Mutational analysis of a minibinder against NirD

The target is NirD, the small subunit of nitrite reductase from Aliikangiella coralliicola. Its binding site combines an exposed β-strand with neighbouring loops and short helical segments. The binder is a 64-residue miniprotein.

Target sequence: MPSENLWTDICDIQDIPPNTGVCAQLNNQQIAIFYLHPEKKLKSIDNFDPIAKASVLSRGIVAEIDGKRVVASPLYKQHFCLDSGRCLQDDEIQVATYQVRMKDNKVQALVIEEEQ

Starting binder sequence: QNVYLQTPKQDKALTEFLKEAIKQGRSLSKSEMEKFIKEKLGITDEKEIEFREELMIDMFKELQ

Here is the predicted structure of the unmutated complex.
Amino acid sequence: MPSENLWTDICDIQDIPPNTGVCAQLNNQQIAIFYLHPEKKLKSIDNFDPIAKASVLSRGIVAEIDGKRVVASPLYKQHFCLDSGRCLQDDEIQVATYQVRMKDNKVQALVIEEEQ
Amino acid sequence: QNVYLQTPKQDKALTEFLKEAIKQGRSLSKSEMEKFIKEKLGITDEKEIEFREELMIDMFKELQ
């Protein structure tokens, strides 16, 4: 069967408190989704912190540094940019980002369906 | 497609369980995690249990 992109319901927007993150498992990928205020934008990155080697980024602190919206890892306090996934303290470290949106009070993530 | 969300209520319940284990100086076993997930959270799907167990291991590391 051919692959297709699907917007998949993750949760209600009310499930994500302002300026916090939640963790979701999407097939085999664990992602962190953040609801940024006051801009009311959703951002998503891997939940896995490659420095700490632990899936904890959703539990980090949302902040702004040098005009960038970031999350500070709970374990080692490195900051990951929520737009690019790059670590602010180490240019060689980057986590994946995911497309997320709010539609009809639902948080949705874009999933690429693979035939395997 | 499998979608599993850790709700804030579930996150709080897992956090409280893990903090109690830390307070008692206990290590965290797979059977202990599995029992909590099934009995207290009512989750029986094997893949969802695995997701929660992975989270609990990492949360246990974070909370120490």

In the starting model, the binder's N-terminal strand pairs with the target backbone at C23 and Q25. The binder's third helix runs across target C23, Q30, A54, S55, P74 and L75, and binder D11 and E62 form salt bridges with target R59.

All structures and changes in binding described here are computational predictions, with no measurement to confirm them. Each candidate is made from, and compared with, the best design so far, called the reference.

1. V3M with L5R scores far below the reference. No reliable binding pose emerges. In the reference, these strand residues make nonpolar contacts, V3 with target I10 and L5 with target C11 and V22. A longer or charged side chain may fit that surface poorly, but the two effects cannot be separated.

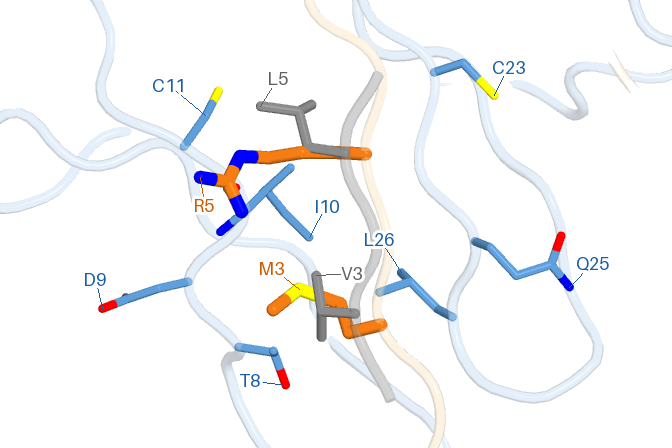
V3M and L5R near target I10, C11, C23 and L26, with old side chains in gray, new ones in orange and target residues in blue. The close-ups each come from a single predicted structure, whose polar contacts are dashed; the description keeps to bonds found in a majority of the models.

2. D58E, M59Q and E62L, all in the third helix, together score far below the reference. The longer E58 loses its hydrogen bond to the backbone of target S55, and L62 stays against target P74 and L75 but cannot form a salt bridge with target R59. Q59 gains a hydrogen bond to that arginine, which apparently does not compensate.

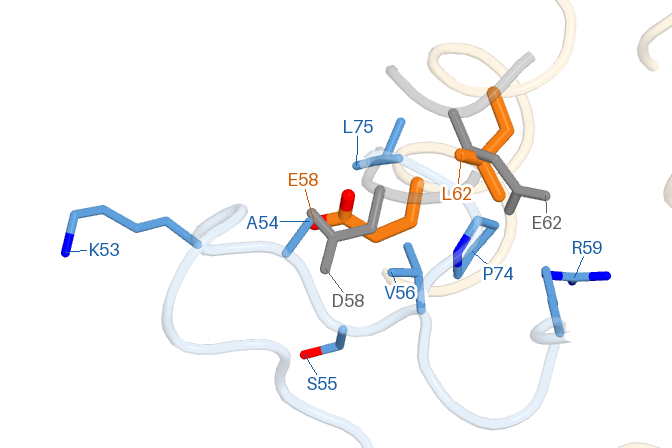
D58E and E62L beside target A54, S55, R59, P74 and L75.

3. The candidate with Q1S and E54D scores above the reference and replaces it. At the N-terminus, Q1 hydrogen-bonds to target T8 and E113, whereas S1 only grazes target N27. In the third helix, E54 has no stable contact and D54 just reaches target Q30. These contacts do not explain the gain.

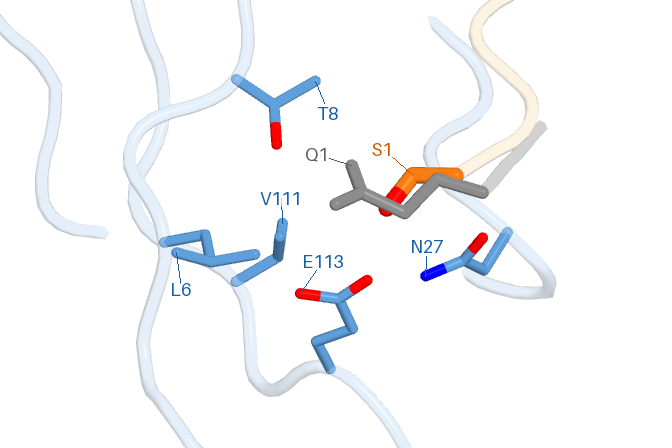
Q1S with target T8, N27 and E113.

4. Combining Y4F, F51L and E62L puts the score far below the reference. The complex cannot be modelled with confidence. The mutations remove a hydroxyl beside target Q25, an aromatic ring lying on target C23, Q25 and Q30, and the charge paired with target R59. Any of these losses could contribute.

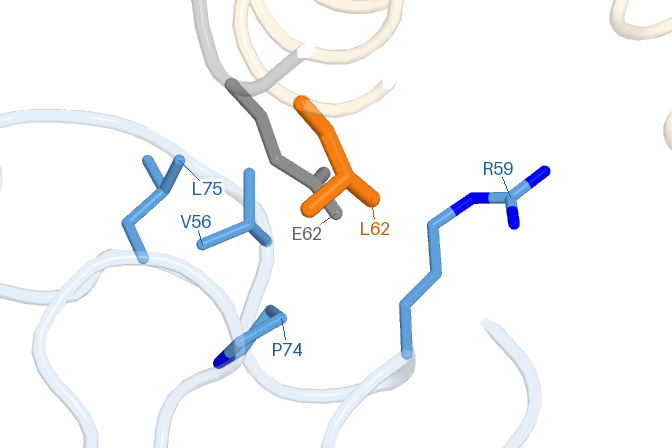
E62L among target V56, R59, P74 and L75.

5. Y4D, L5I and L55E also score far below the reference. Again there is no dependable pose. Aspartate is a poor strand former and may weaken the backbone pairing with target Q25, I5 changes the shape presented to target V22, and E55 puts a charge where leucine covers target C23.

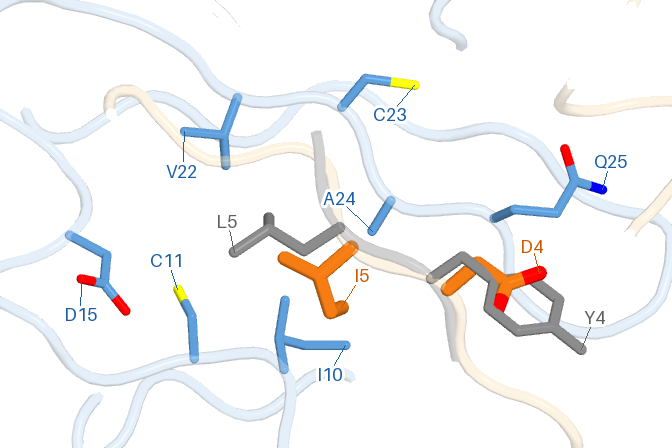
Y4D and L5I alongside target C11, V22, C23 and Q25.

6. L55F alone scores below the reference. The ring keeps the leucine's contact with target C23 and extends to target R59, but binder N2 loses its hydrogen bonds to target N27 and binder P8 leaves target V22. The extra bulk probably shifts how the binder sits.

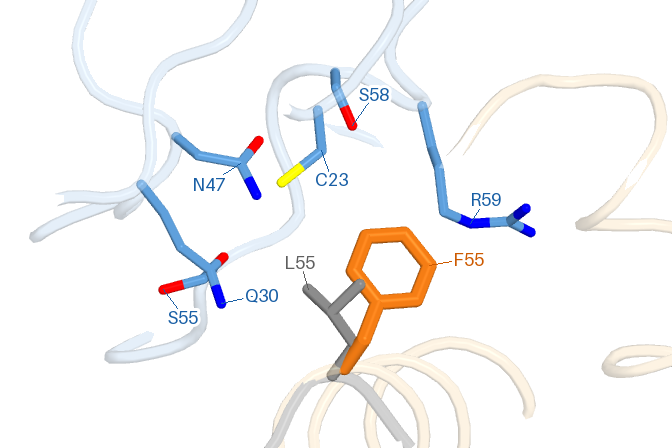
L55F near target C23, Q30 and R59.

7. With F51L, the score falls far below the reference. Phenylalanine spans target C23, Q25 and Q30, while leucine reaches only Q25. This single mutation suggests that hydrophobicity is not enough here and that the broad ring is needed to cover the target strand.

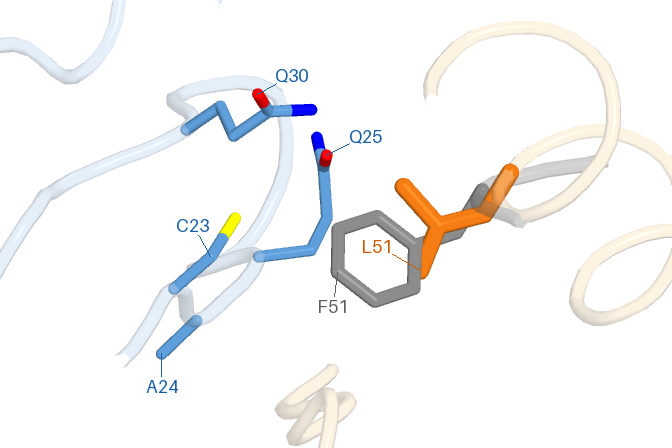
F51L with target C23, A24, Q25 and Q30.

8. Q6I scores below the reference. This residue, just past the binder's strand, keeps its backbone hydrogen bond with target C23 and now packs against it too, while binder P8 loses target V22. A β-branched side chain may crowd the junction between the strand and the first helix.

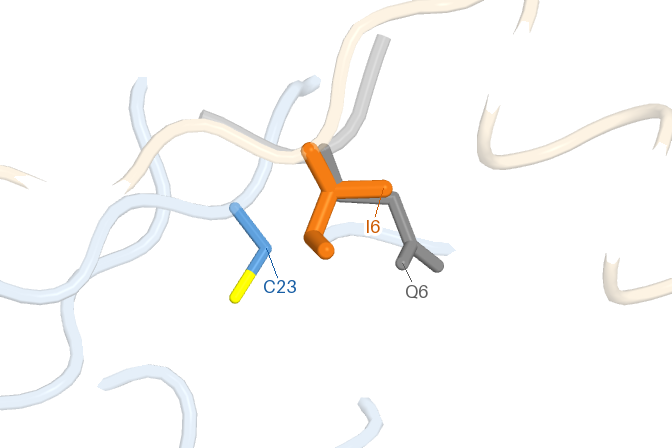
Q6I next to target C23.

9. L5T with D54Q scores about level with the reference, which is retained. T5 exchanges the leucine's packing on target C11, D15 and V22 for packing and a hydrogen bond to the backbone at target I10. Q54 loses a marginal contact with target Q30. The new polar bond may offset the lost packing.

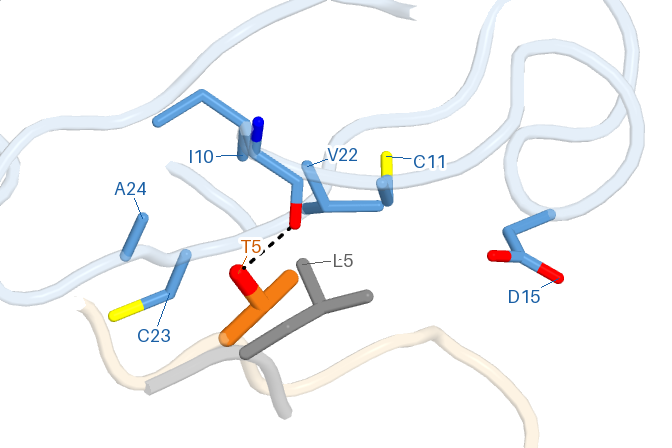
L5T near target I10, C11, D15 and V22.

10. The combination of S1N, Q10H and D58S scores below the reference. N1 only brushes the target, and position 10 in the first helix makes no lasting contact with either side chain. S58 preserves the hydrogen bond to the backbone of target S55. Binder N2 loses its bonds to target N27 and binder P8 slips off target V22, but no single mutation can be blamed.

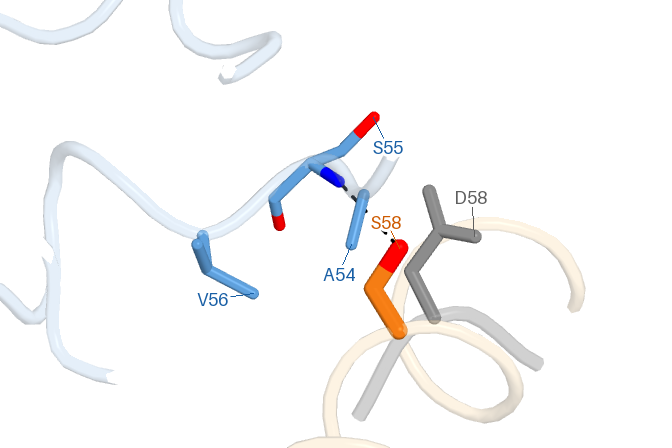
D58S beside target A54, S55 and V56.

11. P8K, F51Q and D54H leave the score below the reference. In the first helix, K8 retains the packing on target P17 and V22 and adds a hydrogen bond to the backbone of target G21, while H54 makes no stable contact. Q51 reaches only target Q25, as L51 does in candidate 7, and binder L55 loses target C23. Removal of the ring is a likely contributor.

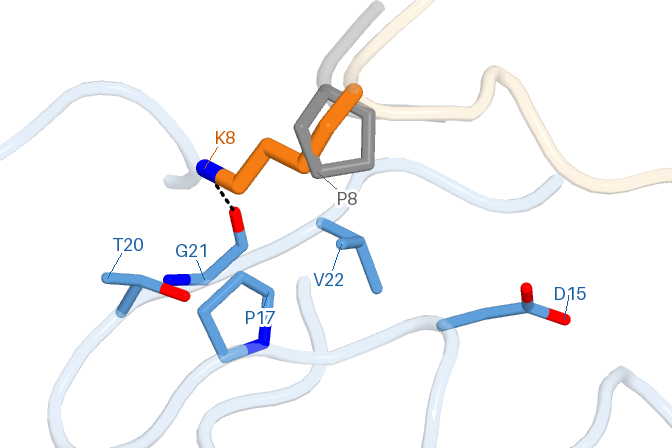
P8K with target P17, G21 and V22.

12. L55P scores far below the reference. The prediction yields no credible pose. Proline lacks both the amide hydrogen that a helix needs and the leucine's reach toward target C23, so it probably distorts the third helix.

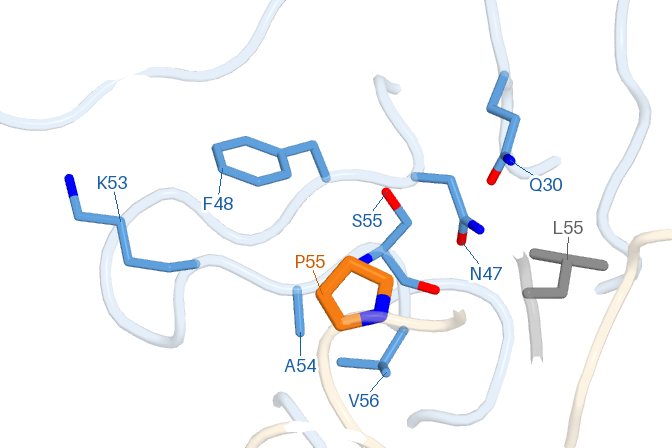
L55P, overlaid on the earlier design's pose, near target Q30, N47, A54 and S55.

13. Y4K scores above the reference and is carried forward. The backbone hydrogen bond with target Q25 persists, while the tyrosine's packing against that residue disappears. The position therefore seems to contribute through its backbone without needing a ring. Lysine forms no new contact that explains the gain.

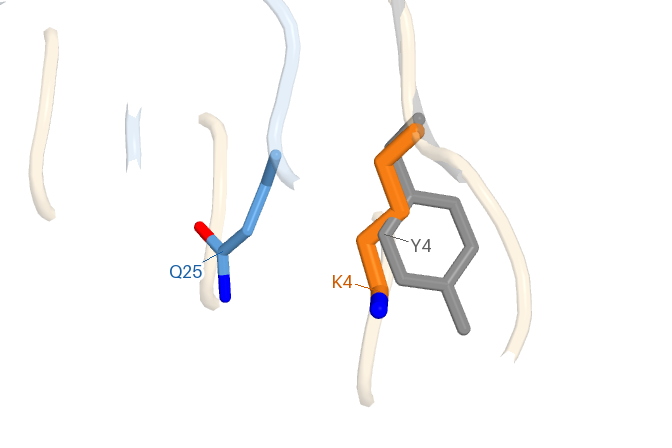
Y4K beside target Q25.

14. Q6M, A13V and D58S score above the reference, and all three are kept. The unbranched M6 maintains the backbone bond with target C23, and V13 in the first helix, like alanine, has no regular target contact. S58 keeps its hydrogen bond to the backbone of target S55 and adds packing there, while binder K61 gains contact with target L75. D58S also occurs in the lower-scoring candidate 10, so its own contribution is uncertain.

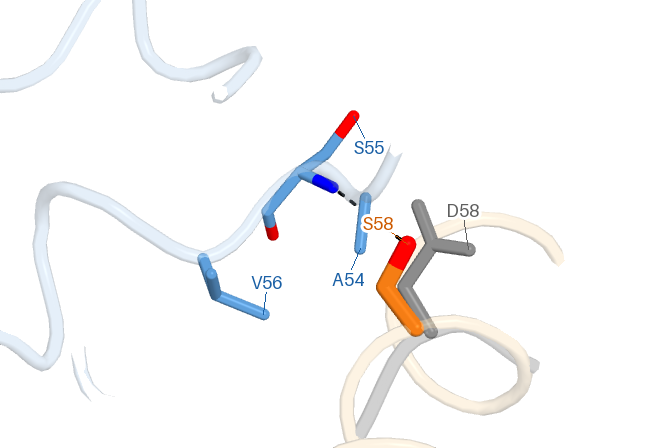
D58S against target A54, S55 and V56.

15. Reverting two positions with K4Y and M6Q drops the score below the reference. Both backbone bonds remain and Y4 again packs on target Q25. However, binder T15 loses a hydrogen bond to target R59, and binder E62 no longer packs against that arginine. The result supports K4 and M6 as a pair, perhaps through their effect on how the helices sit.

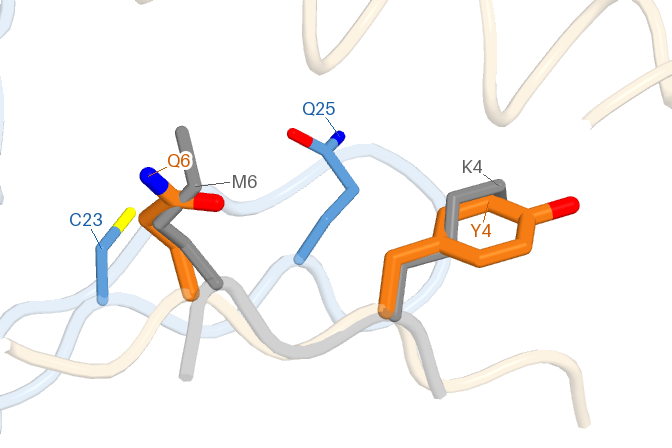
K4Y and M6Q with target C23 and Q25.

16. V3I with P8R scores roughly level with the reference and is not adopted. I3 keeps the valine's contacts with target I10 and L26 and adds target T8. R8 extends from target V22 to P17 and T20 and hydrogen-bonds to the backbone of target G21. The added contacts bring no clear predicted benefit.

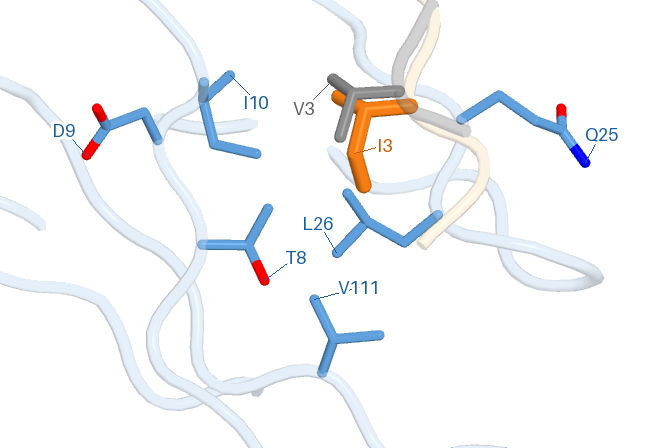
V3I among target T8, I10 and L26.

17. V3M with D11I scores far below the reference. No pose is predicted with confidence. I11 cannot replace the aspartate's salt bridge from the first helix to target R59. V3M, shared with candidate 1, may fit target I10 and L26 less well than a β-branched residue, although it is not tested alone.

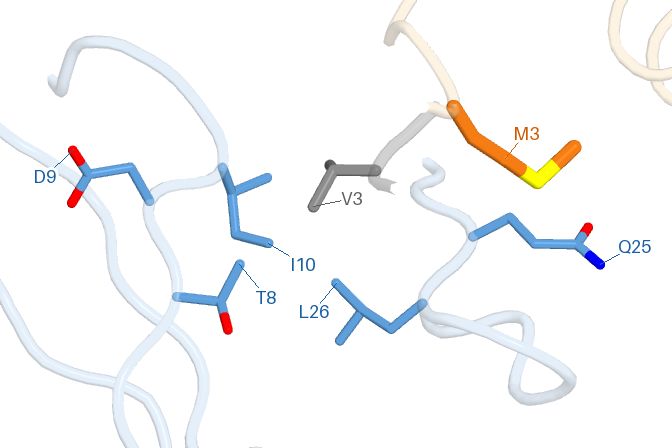
V3M, overlaid on the earlier design's pose, near target T8, I10 and L26.

18. Together, L5I, M6P and K40R score far below the reference. The binder's placement is left unresolved. L5I is a conservative change against target V22, and K40 in the second helix has no stable target contact. P6 is the likeliest cause, because proline restricts the backbone and removes its amide hydrogen where it pairs with target C23.

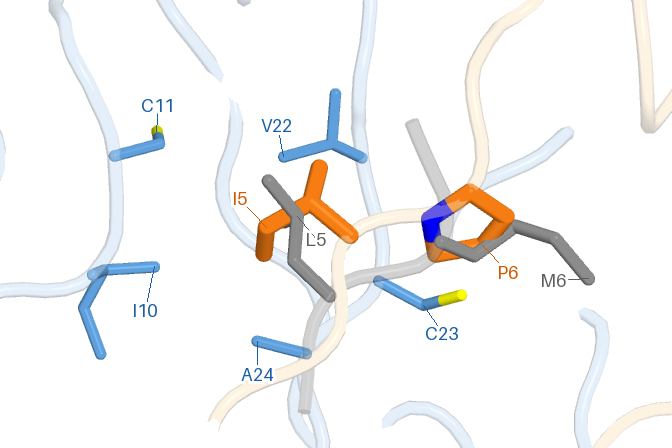
L5I and M6P beside target C11, V22 and C23.

19. L5I with E62Q scores below the reference. I5 keeps target V22 and adds C11. Q62 retains the packing on target R59, P74 and L75, but a neutral hydrogen bond replaces the salt bridge, and binder F51 loses target Q30. Together with the E62L candidates, this suggests that the charge matters, although position 62 is never changed alone.

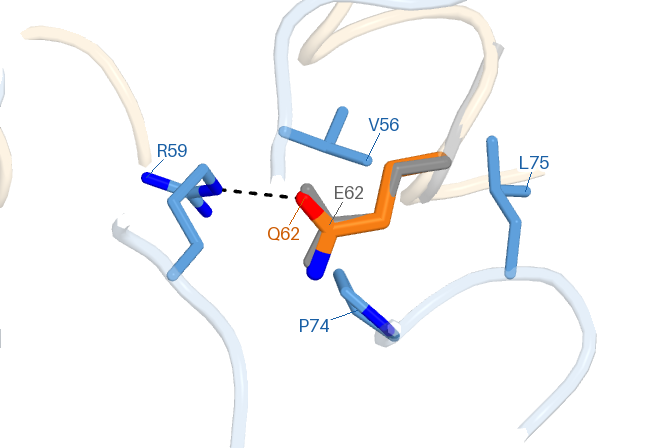
E62Q with target V56, R59, P74 and L75.

The best design is candidate 14, which carries Q1S, Y4K, Q6M, A13V, E54D and D58S. It scores far above the starting binder, and its interface is modelled with confidence.

Final binder sequence: SNVKLMTPKQDKVLTEFLKEAIKQGRSLSKSEMEKFIKEKLGITDEKEIEFREDLMISMFKELQ

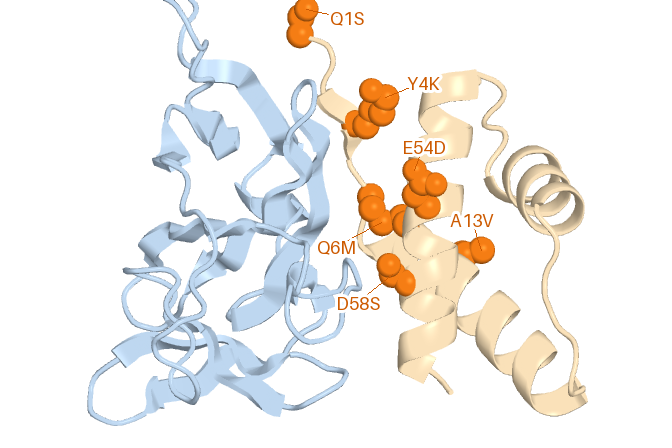
The final complex, with the target in pale blue, the binder in pale orange and side chains that differ from the start as orange spheres.

Against this target, the predictions favor a binder strand that pairs with the backbone at target Q25 and C23, with lysine at binder position 4 and the unbranched methionine at position 6. Position 3 suits valine or isoleucine against target I10 and L26. Leucine at position 5 covers target V22, with threonine apparently tolerated.

On the third helix, the favored residues are the aromatic F51 across target C23, Q25 and Q30, the medium-sized L55 on target C23, and a short hydrogen-bonding serine or aspartate at position 58 for the backbone of target S55. Target R59 appears best served by acidic side chains at binder positions 11 and 62.

The predictions most directly disfavor leucine at binder position 51, phenylalanine or proline at 55, and isoleucine at 6. Evidence from combined mutations also argues against methionine at 3, arginine at 5, proline at 6 and neutralizing either partner of target R59. Extra contacts alone do not reliably improve predicted binding.